Q: The target is an NGO1945-like C-terminal domain-containing protein from Chromatiaceae, with this sequence: MIFSEAEAGPALADPNGDLLDGVPVVSPLAWNLSYRFPVHHISADFQPHAPDPEPTHLVVYRTRQERIAFLKINAVTQRLLVLLREQSHRSGRDLLNSIALELQHPRPAQLIEAGRSLLDDLRERQILLGTRRQ

The starting design is a 70-residue minibinder: MTKKEIRDVIIEALQNPTDESIEKLDKVYEEHIMKQAKVLREEFGGYSMKDLLKSPEFRKLLSVIVILLQ

Predicted starting complex, target first:
Amino acid sequence: MIFSEAEAGPALADPNGDLLDGVPVVSPLAWNLSYRFPVHHISADFQPHAPDPEPTHLVVYRTRQERIAFLKINAVTQRLLVLLREQSHRSGRDLLNSIALELQHPRPAQLIEAGRSLLDDLRERQILLGTRRQ
Amino acid sequence: MTKKEIRDVIIEALQNPTDESIEKLDKVYEEHIMKQAKVLREEFGGYSMKDLLKSPEFRKLLSVIVILLQ
Repeated sequence: MIFSEAEAGPALADPNGDLLDGVPVVSPLAWNLSYRFPVHHISADFQPHAPDPEPTHLVVYRTRQERIAFLKINAVTQRLLVLLREQSHRSGRDLLNSIALELQHPRPAQLIEAGRSLLDDLRERQILLGTRRQ
Repeated sequence: MTKKEIRDVIIEALQNPTDESIEKLDKVYEEHIMKQAKVLREEFGGYSMKDLLKSPEFRKLLSVIVILLQ
């Protein structure tokens, strides 16, 4: 897995920007996938009385070492990544406040602070590239 | 195997699923993809490649892998 790609295009993001105060940039080499249990697509035997499984959320991405990696994420992280792509002009703080409102979270400041750690982890993995350059 | 070889095996099976192309994909998936990702084993383990290729979700995963190997 050592192909040299022409990925050295213009810098998409400031890798050192504050992900809460700036506008986070999702890597074009990261993809969000969500699955429910795949039995309905593989088996001809459908059992309508079985409970629907919890969805699985997955990020498929290319690492700093140019390897393909897979990260299972929870529903909140999935929602954050969806919002980062759909509302790509909003700061990380604004998006996390929206999620806190959606969840009716009793302590939104705790969600924001946990969100900082999450955003930093996603940057370390190269799922986020940094903040939008002005 | 090189990135190109892995990518070509996936593309062939997606576009032309024959017994031969599916067998090659099954080997490549097992050796180069599933061993590196516990979550794929948990989510898609226990299914034959022929059955997995019927799943739109699995086909999407393979397409993403092809993109990321370019």

Where do they meet?

A: Mostly on the target's strands, which present W31, L33, Y35, L58, V60, I68 and F70, with charged residues such as R62, R67 and K72 nearby. The binder contacts this surface mainly through helices 3 and 5. The structures are modelled, so every binding effect here is a prediction. Each design is compared with the baseline, the best design up to that point.

Q: Binder K60 rests on target L33, and binder I67 on target W31. Does binding get worse or better with K60F/I67Y?

A: Worse, most likely. F60 touches target W31 as well as L33, and Y67 stays on W31. The rings may fit awkwardly, but the contacts don't explain the loss or single out either mutation.

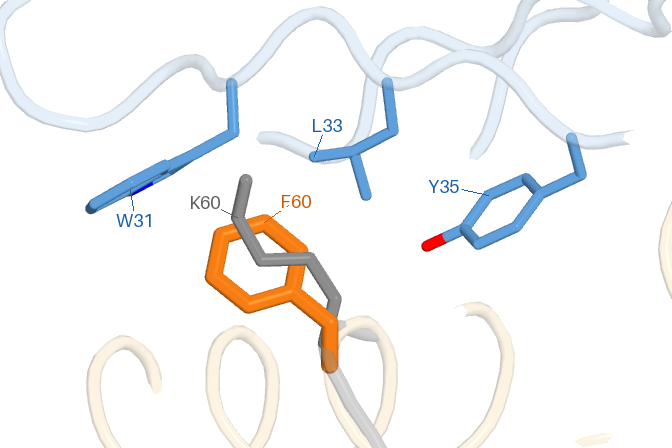
K60F beside target W31, L33 and Y35, with the old side chain gray, the new one orange and target residues blue. In every panel, a dashed line is a polar contact in that particular model; some don't hold up in repeat predictions, and the text doesn't count them.

Q: Binder Y29 has no steady target contact, while E57 lies against target Y35. Is Y29I/E57D likely to harm binding?

A: No, it is likely beneficial, and the pair enters the baseline. I29 makes no steady contact either, and D57 still meets target Y35. The shorter acid may sit more comfortably, though the gain could come from either mutation.

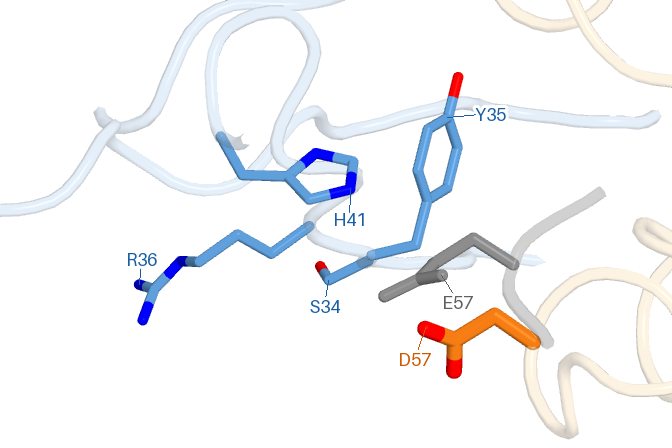
E57D with target S34, Y35, R36 and H41.

Q: A37, in a binder loop, touches target F70. Is A37S harmful or helpful?

A: Helpful, the predictions suggest, so it is carried forward. S37 touches the same ring. Its hydroxyl might suit the loop, but no new target contact accounts for the improvement.

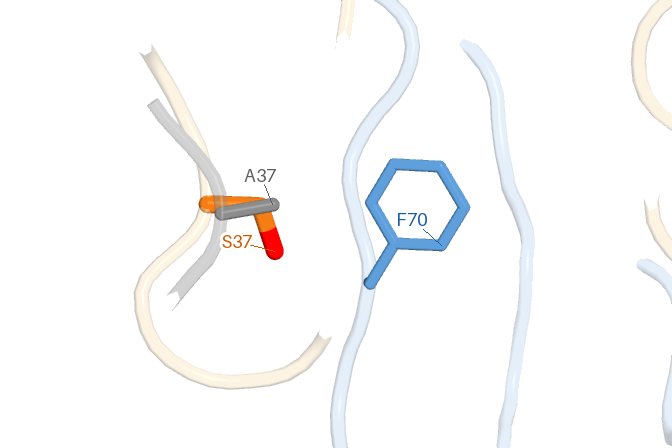
A37S next to target F70.

Q: V9, in binder helix 1, has no stable contact with the target. How does V9I affect recognition?

A: Predicted recognition looks essentially the same, and the baseline keeps V9. The slightly larger isoleucine doesn't engage the target either.

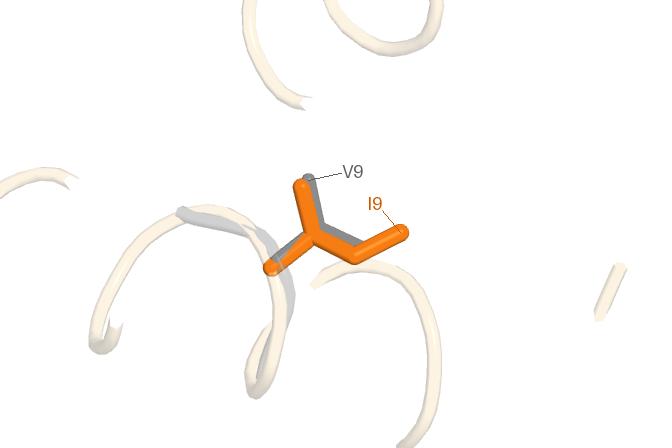
V9I, with no target residue near enough to draw.

Q: Binder S21 in helix 2 and S63 in helix 5 both lack steady target contacts. Does S21N/S63K make the binder bind better?

A: No, predicted binding stays about the same, and neither is kept. The new amide and amine find no lasting partner on the target.

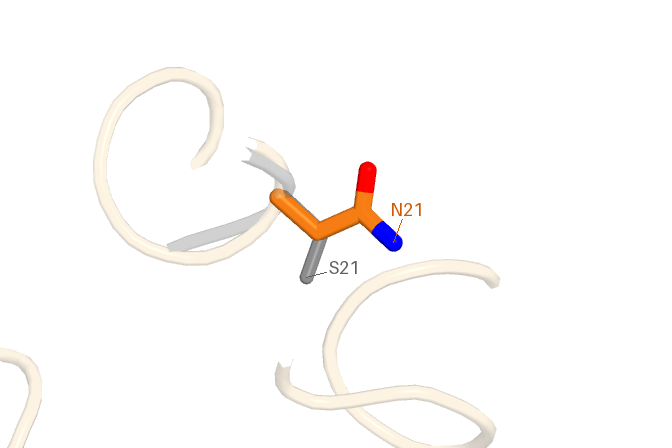
S21N, with the old binder laid onto the new pose and no target residue in drawing range.

Q: In the current baseline, E43 of binder helix 3 hydrogen-bonds to target Y35 and forms a salt bridge with target K72. True or false: E43K binds less tightly.

A: True, and by a wide predicted margin. K43 rests on target Y35 with neither polar interaction, and binder V39 loses touch with target F70. Putting a positive charge near target K72 probably turns attraction into repulsion.

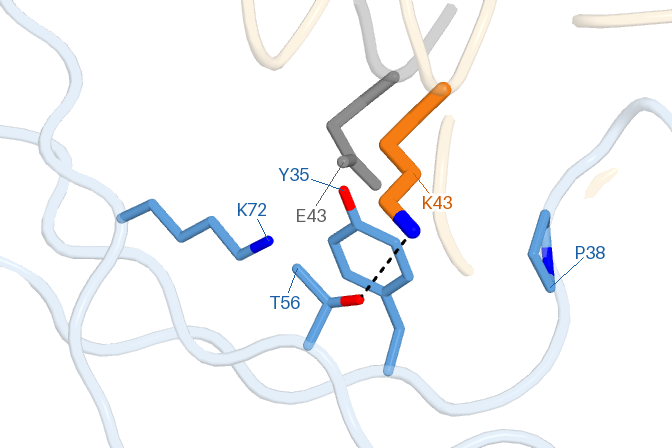
E43K among target Y35, P38, T56 and K72.

Q: Binder L68, late in helix 5, nestles among target L29, W31, V60, Y61 and I68, with a backbone hydrogen bond to target R62. Is binding worse or better with L68E?

A: Worse, most likely. E68 keeps the backbone bond and its packing on target W31 and I68, adding a hydrogen bond to W31 and a salt bridge with R62. Binder K3 also no longer sits close to that arginine's like charge. However, contact with target L29, V60 and Y61 goes. Placing a carboxylate in this greasy patch probably costs more than the new bonds repay.

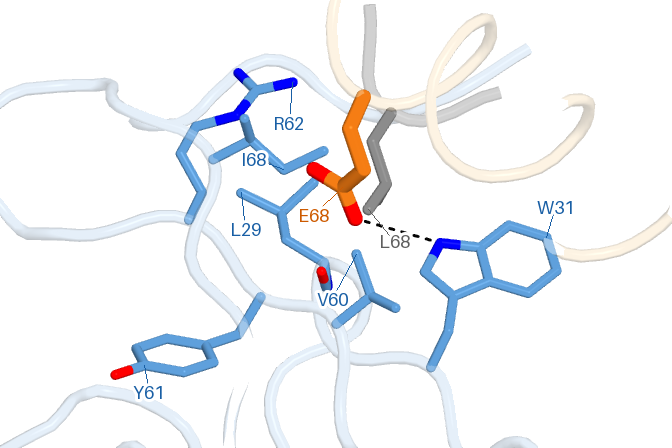
L68E with target L29, W31, V60, Y61, R62 and I68.

Q: Take binder E43, paired with target Y35 and K72, together with L68 in its hydrophobic patch. Is E43K/L68F likely to be harmful?

A: Yes, likely very harmful. The complex cannot be modelled with confidence, so the new contacts are unknown. E43K is highly damaging by itself, which leaves phenylalanine's share unclear.

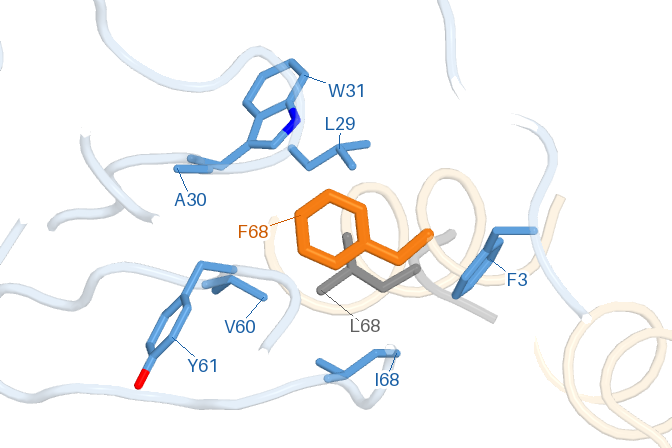
L68F with target F3, L29, A30, W31, V60, Y61 and I68.

Q: Binder V64 touches target W31, L33 and V60, one helical turn from L68 and its patch. Is V64F/L68A harmful or helpful?

A: Neither, going by the predictions, and the baseline stands. F64 touches target W31 and V60. A68 retains target W31, I68 and the backbone bond to R62, while binder E43 gains packing on target K72. The larger residue at 64 may offset the smaller one at 68, so alanine alone is not necessarily harmless.

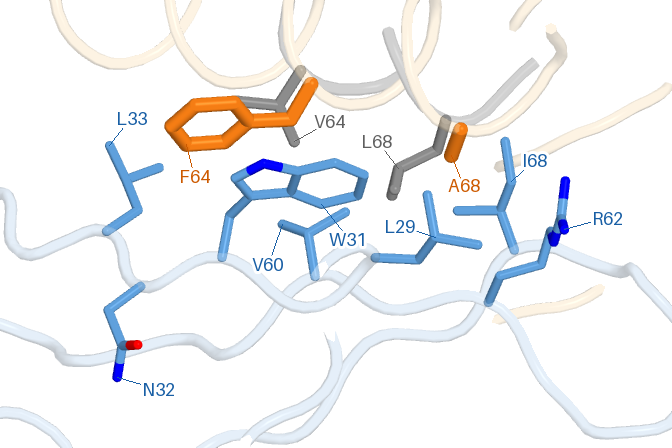
V64F/L68A with target L29, W31, N32, L33, V60, R62 and I68.

Q: Q36, in a binder loop, only grazes target R67. What does Q36D do to recognition?

A: Predicted recognition improves, and D36 joins the baseline. It forms a salt bridge with target R67. A glancing neutral contact becomes a pairing of opposite charges, which plausibly explains the gain.

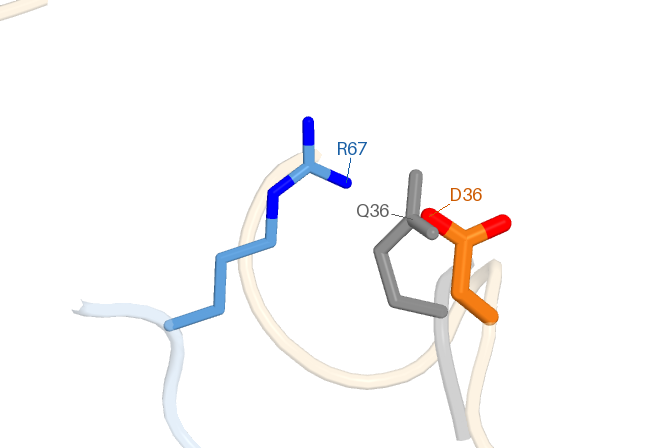
Q36D beside target R67.

Q: V39 in binder helix 3 leans on target F70, and D51 in helix 4 brushes target I42. Does V39A/D51P improve binding?

A: No, it is predicted to bind far worse. A39 still reaches target F70, but P51 has no steady contact. Binder F44 loses target Y35, and binder L61 loses F70. Proline may distort its helix, or alanine may leave a gap; either could loosen the surrounding packing.

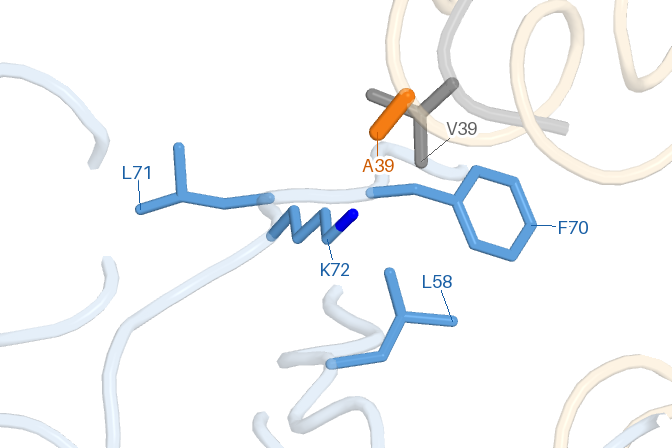
V39A with target L58, F70, L71 and K72.

Q: D8, in binder helix 1, makes no steady target contact. True or false: D8E binds less tightly than the baseline.

A: False; predicted binding is roughly equal, and D8 stays. Glutamate keeps the charge and likewise has no target partner.

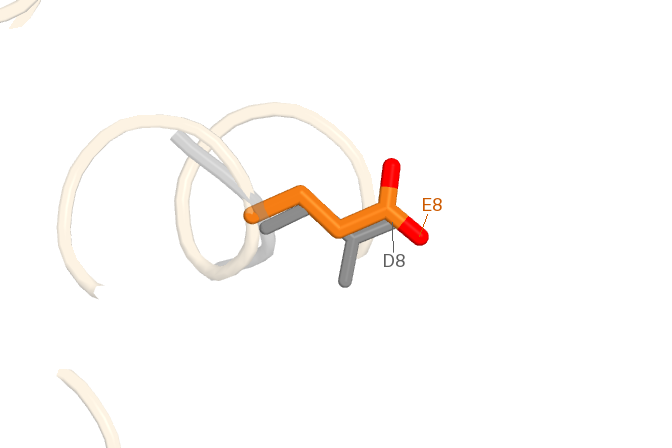
D8E, with no target residue close enough to show.

Q: Binder L61 in helix 5 sits against target L33, V60 and F70, while E43 bonds to target Y35 and K72. Is binding worse or better with E43H/L61F?

A: Much worse, most likely. F61 keeps leucine's partners. H43 touches target Y35, T56 and K72, but without the hydrogen bond or salt bridge. Binder Y47 gains a hydrogen bond to the backbone of target P38, and binder V39 loses target F70. Removing the acid is a likely cause, although crowding by F61 could contribute.

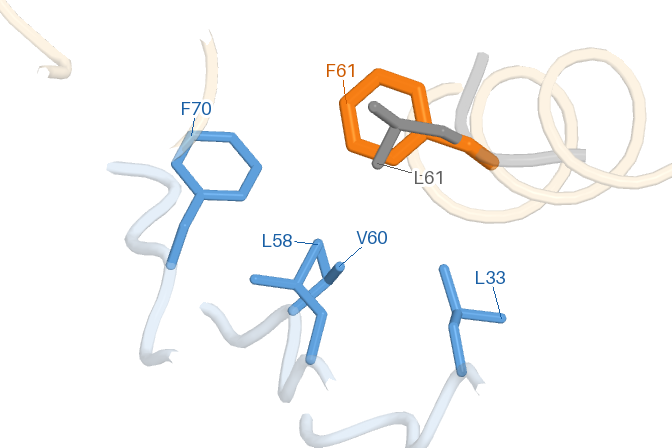
L61F with target L33, L58, V60 and F70.

Q: Binder S63 still has no steady target contact. Is S63K alone likely to be harmful?

A: No, likely neutral, and it isn't adopted. Lysine finds no partner either, suggesting that this position faces away from the binding side of helix 5.

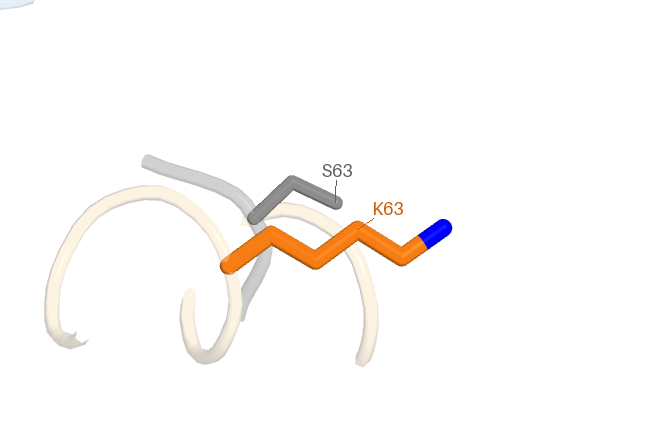
S63K, with no target residue within drawing distance.

Q: And S21N alone, where the binder's serine also lacks a steady contact: harmful or helpful?

A: Neither, as modelled, so S21 remains. N21 stays off the interface. The neutral result for S21N/S63K therefore doesn't seem to hide opposing effects.

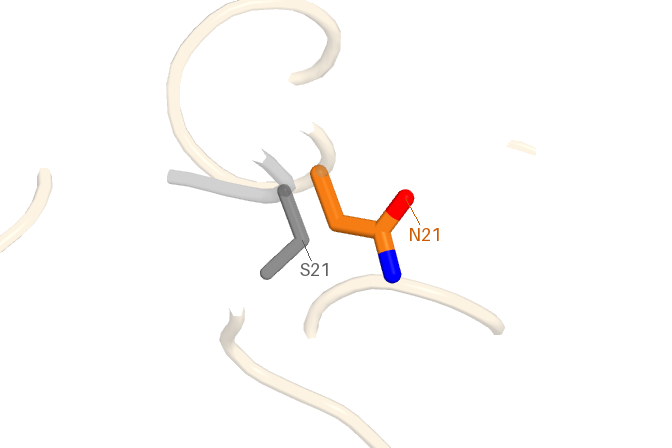
S21N, with no target residue near enough to appear.

Q: F44 in binder helix 3 lies against target Y35, and L52 in helix 4 just skims target I42. How does F44Y/L52V affect recognition?

A: Predicted recognition suffers. Y44 stays on target Y35, V52 has no steady contact, and binder V39 picks up target K72. The added hydroxyl may be poorly accommodated, or valine may weaken helix 4, but the two effects can't be separated.

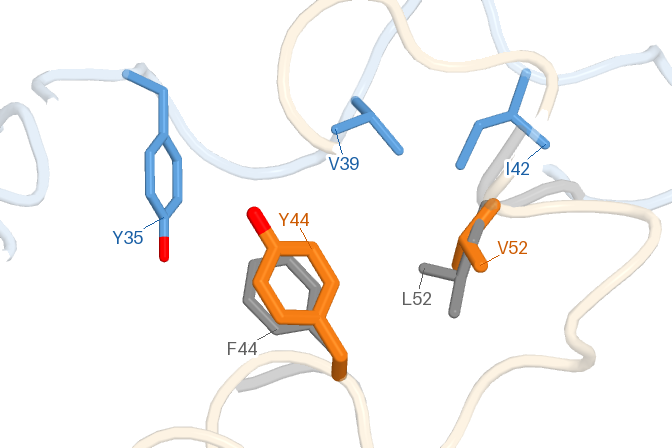
F44Y/L52V with target Y35, V39 and I42.

Q: In this baseline, binder V64 touches target W31 and V60. Does V64M make it bind better?

A: No, computed binding stays about the same, and valine is retained. M64 keeps both partners and also reaches target L33. The position seems to accept larger hydrophobic residues without rewarding the extra contact.

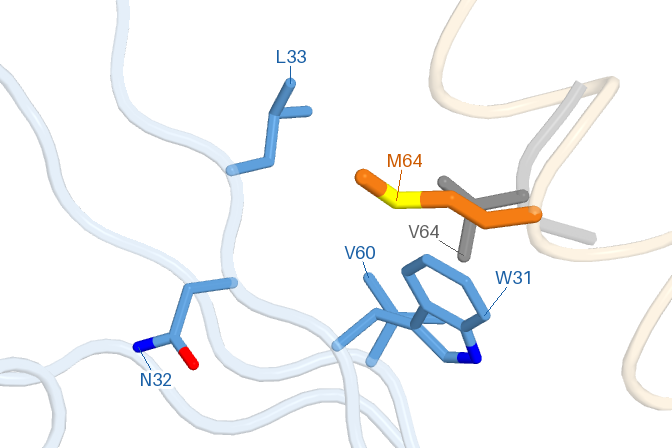
V64M with target W31, N32, L33 and V60.

Q: Return to binder F44, resting on target Y35. True or false: F44K binds less tightly than the baseline.

A: True, it is predicted to bind less tightly. K44 has no steady target contact. Binder D57 gains a hydrogen bond to the backbone of target R36, and binder D57 and F58 both touch target F37, yet these apparently don't replace the lost packing between aromatic rings.

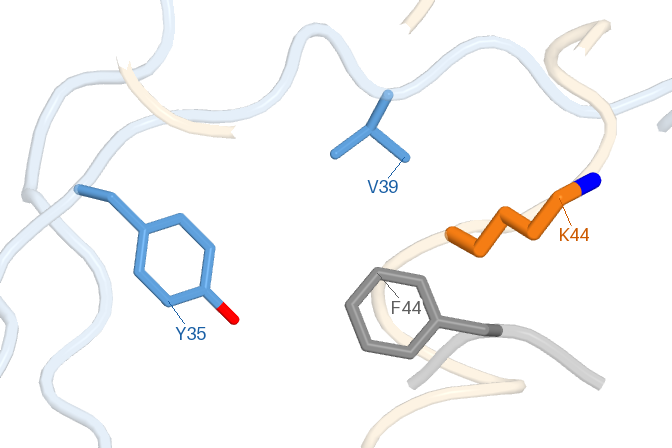
F44K with target Y35 and V39.

Q: Binder E43 holds target Y35 and K72, and L68 occupies the patch around target W31, with its backbone bonded to R62. Is binding worse or better with E43Y/L68M?

A: Far worse, most likely. Y43 touches target V39, T56, L58 and K72 but loses both polar interactions. M68 touches target W31, V60, Y61, R62 and I68, giving up L29 and the backbone bond. Binder Y47 gains a hydrogen bond to the backbone of target H41. Losing the acid fits the other results at 43, though methionine may share responsibility.

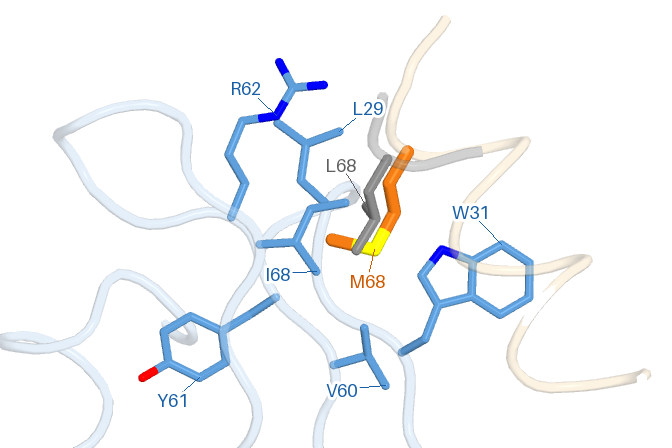
L68M with target L29, W31, V60, Y61, R62 and I68.

Q: Which design comes out best overall?

A: The one carrying Y29I/Q36D/A37S/E57D. It has a confidently modelled interface and is predicted to bind far better than the start. Its sequence is: MTKKEIRDVIIEALQNPTDESIEKLDKVIEEHIMKDSKVLREEFGGYSMKDLLKSPDFRKLLSVIVILLQ

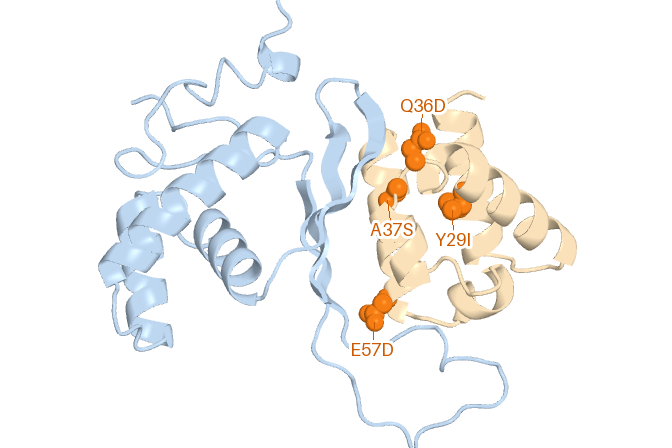
The final complex, with the target pale blue, the binder pale orange and side chains that differ from the start as orange spheres.

Q: What does this target want from a binder?

A: The predictions favor a hydrophobic face flanked by well-placed acids. Binder E43 pairs with target Y35 and K72, and binder D36 with target R67. Every design that replaces E43 fares far worse, though only lysine is tested alone.

Between the acids, binder I33, V39, L40, L61 and I65 cover target F70, while binder F44 supplies a ring against target Y35. Binder V64, I67 and L68 cover target W31. Leucine suits position 68, and 64 tolerates methionine. The predictions also favor keeping S37 and the I29/D57 pair, for reasons the contacts leave open.

They argue against lysine at binder 43 or 44 and glutamate at 68, and suggest caution with the paired changes that put rings at 60 and 67, or alanine at 39 with proline at 51. The substitutions tried at 8, 9, 21 and 63 make little difference. Extra contacts alone don't promise better predicted binding: the favored side chains match the charge and polarity of the surface they face.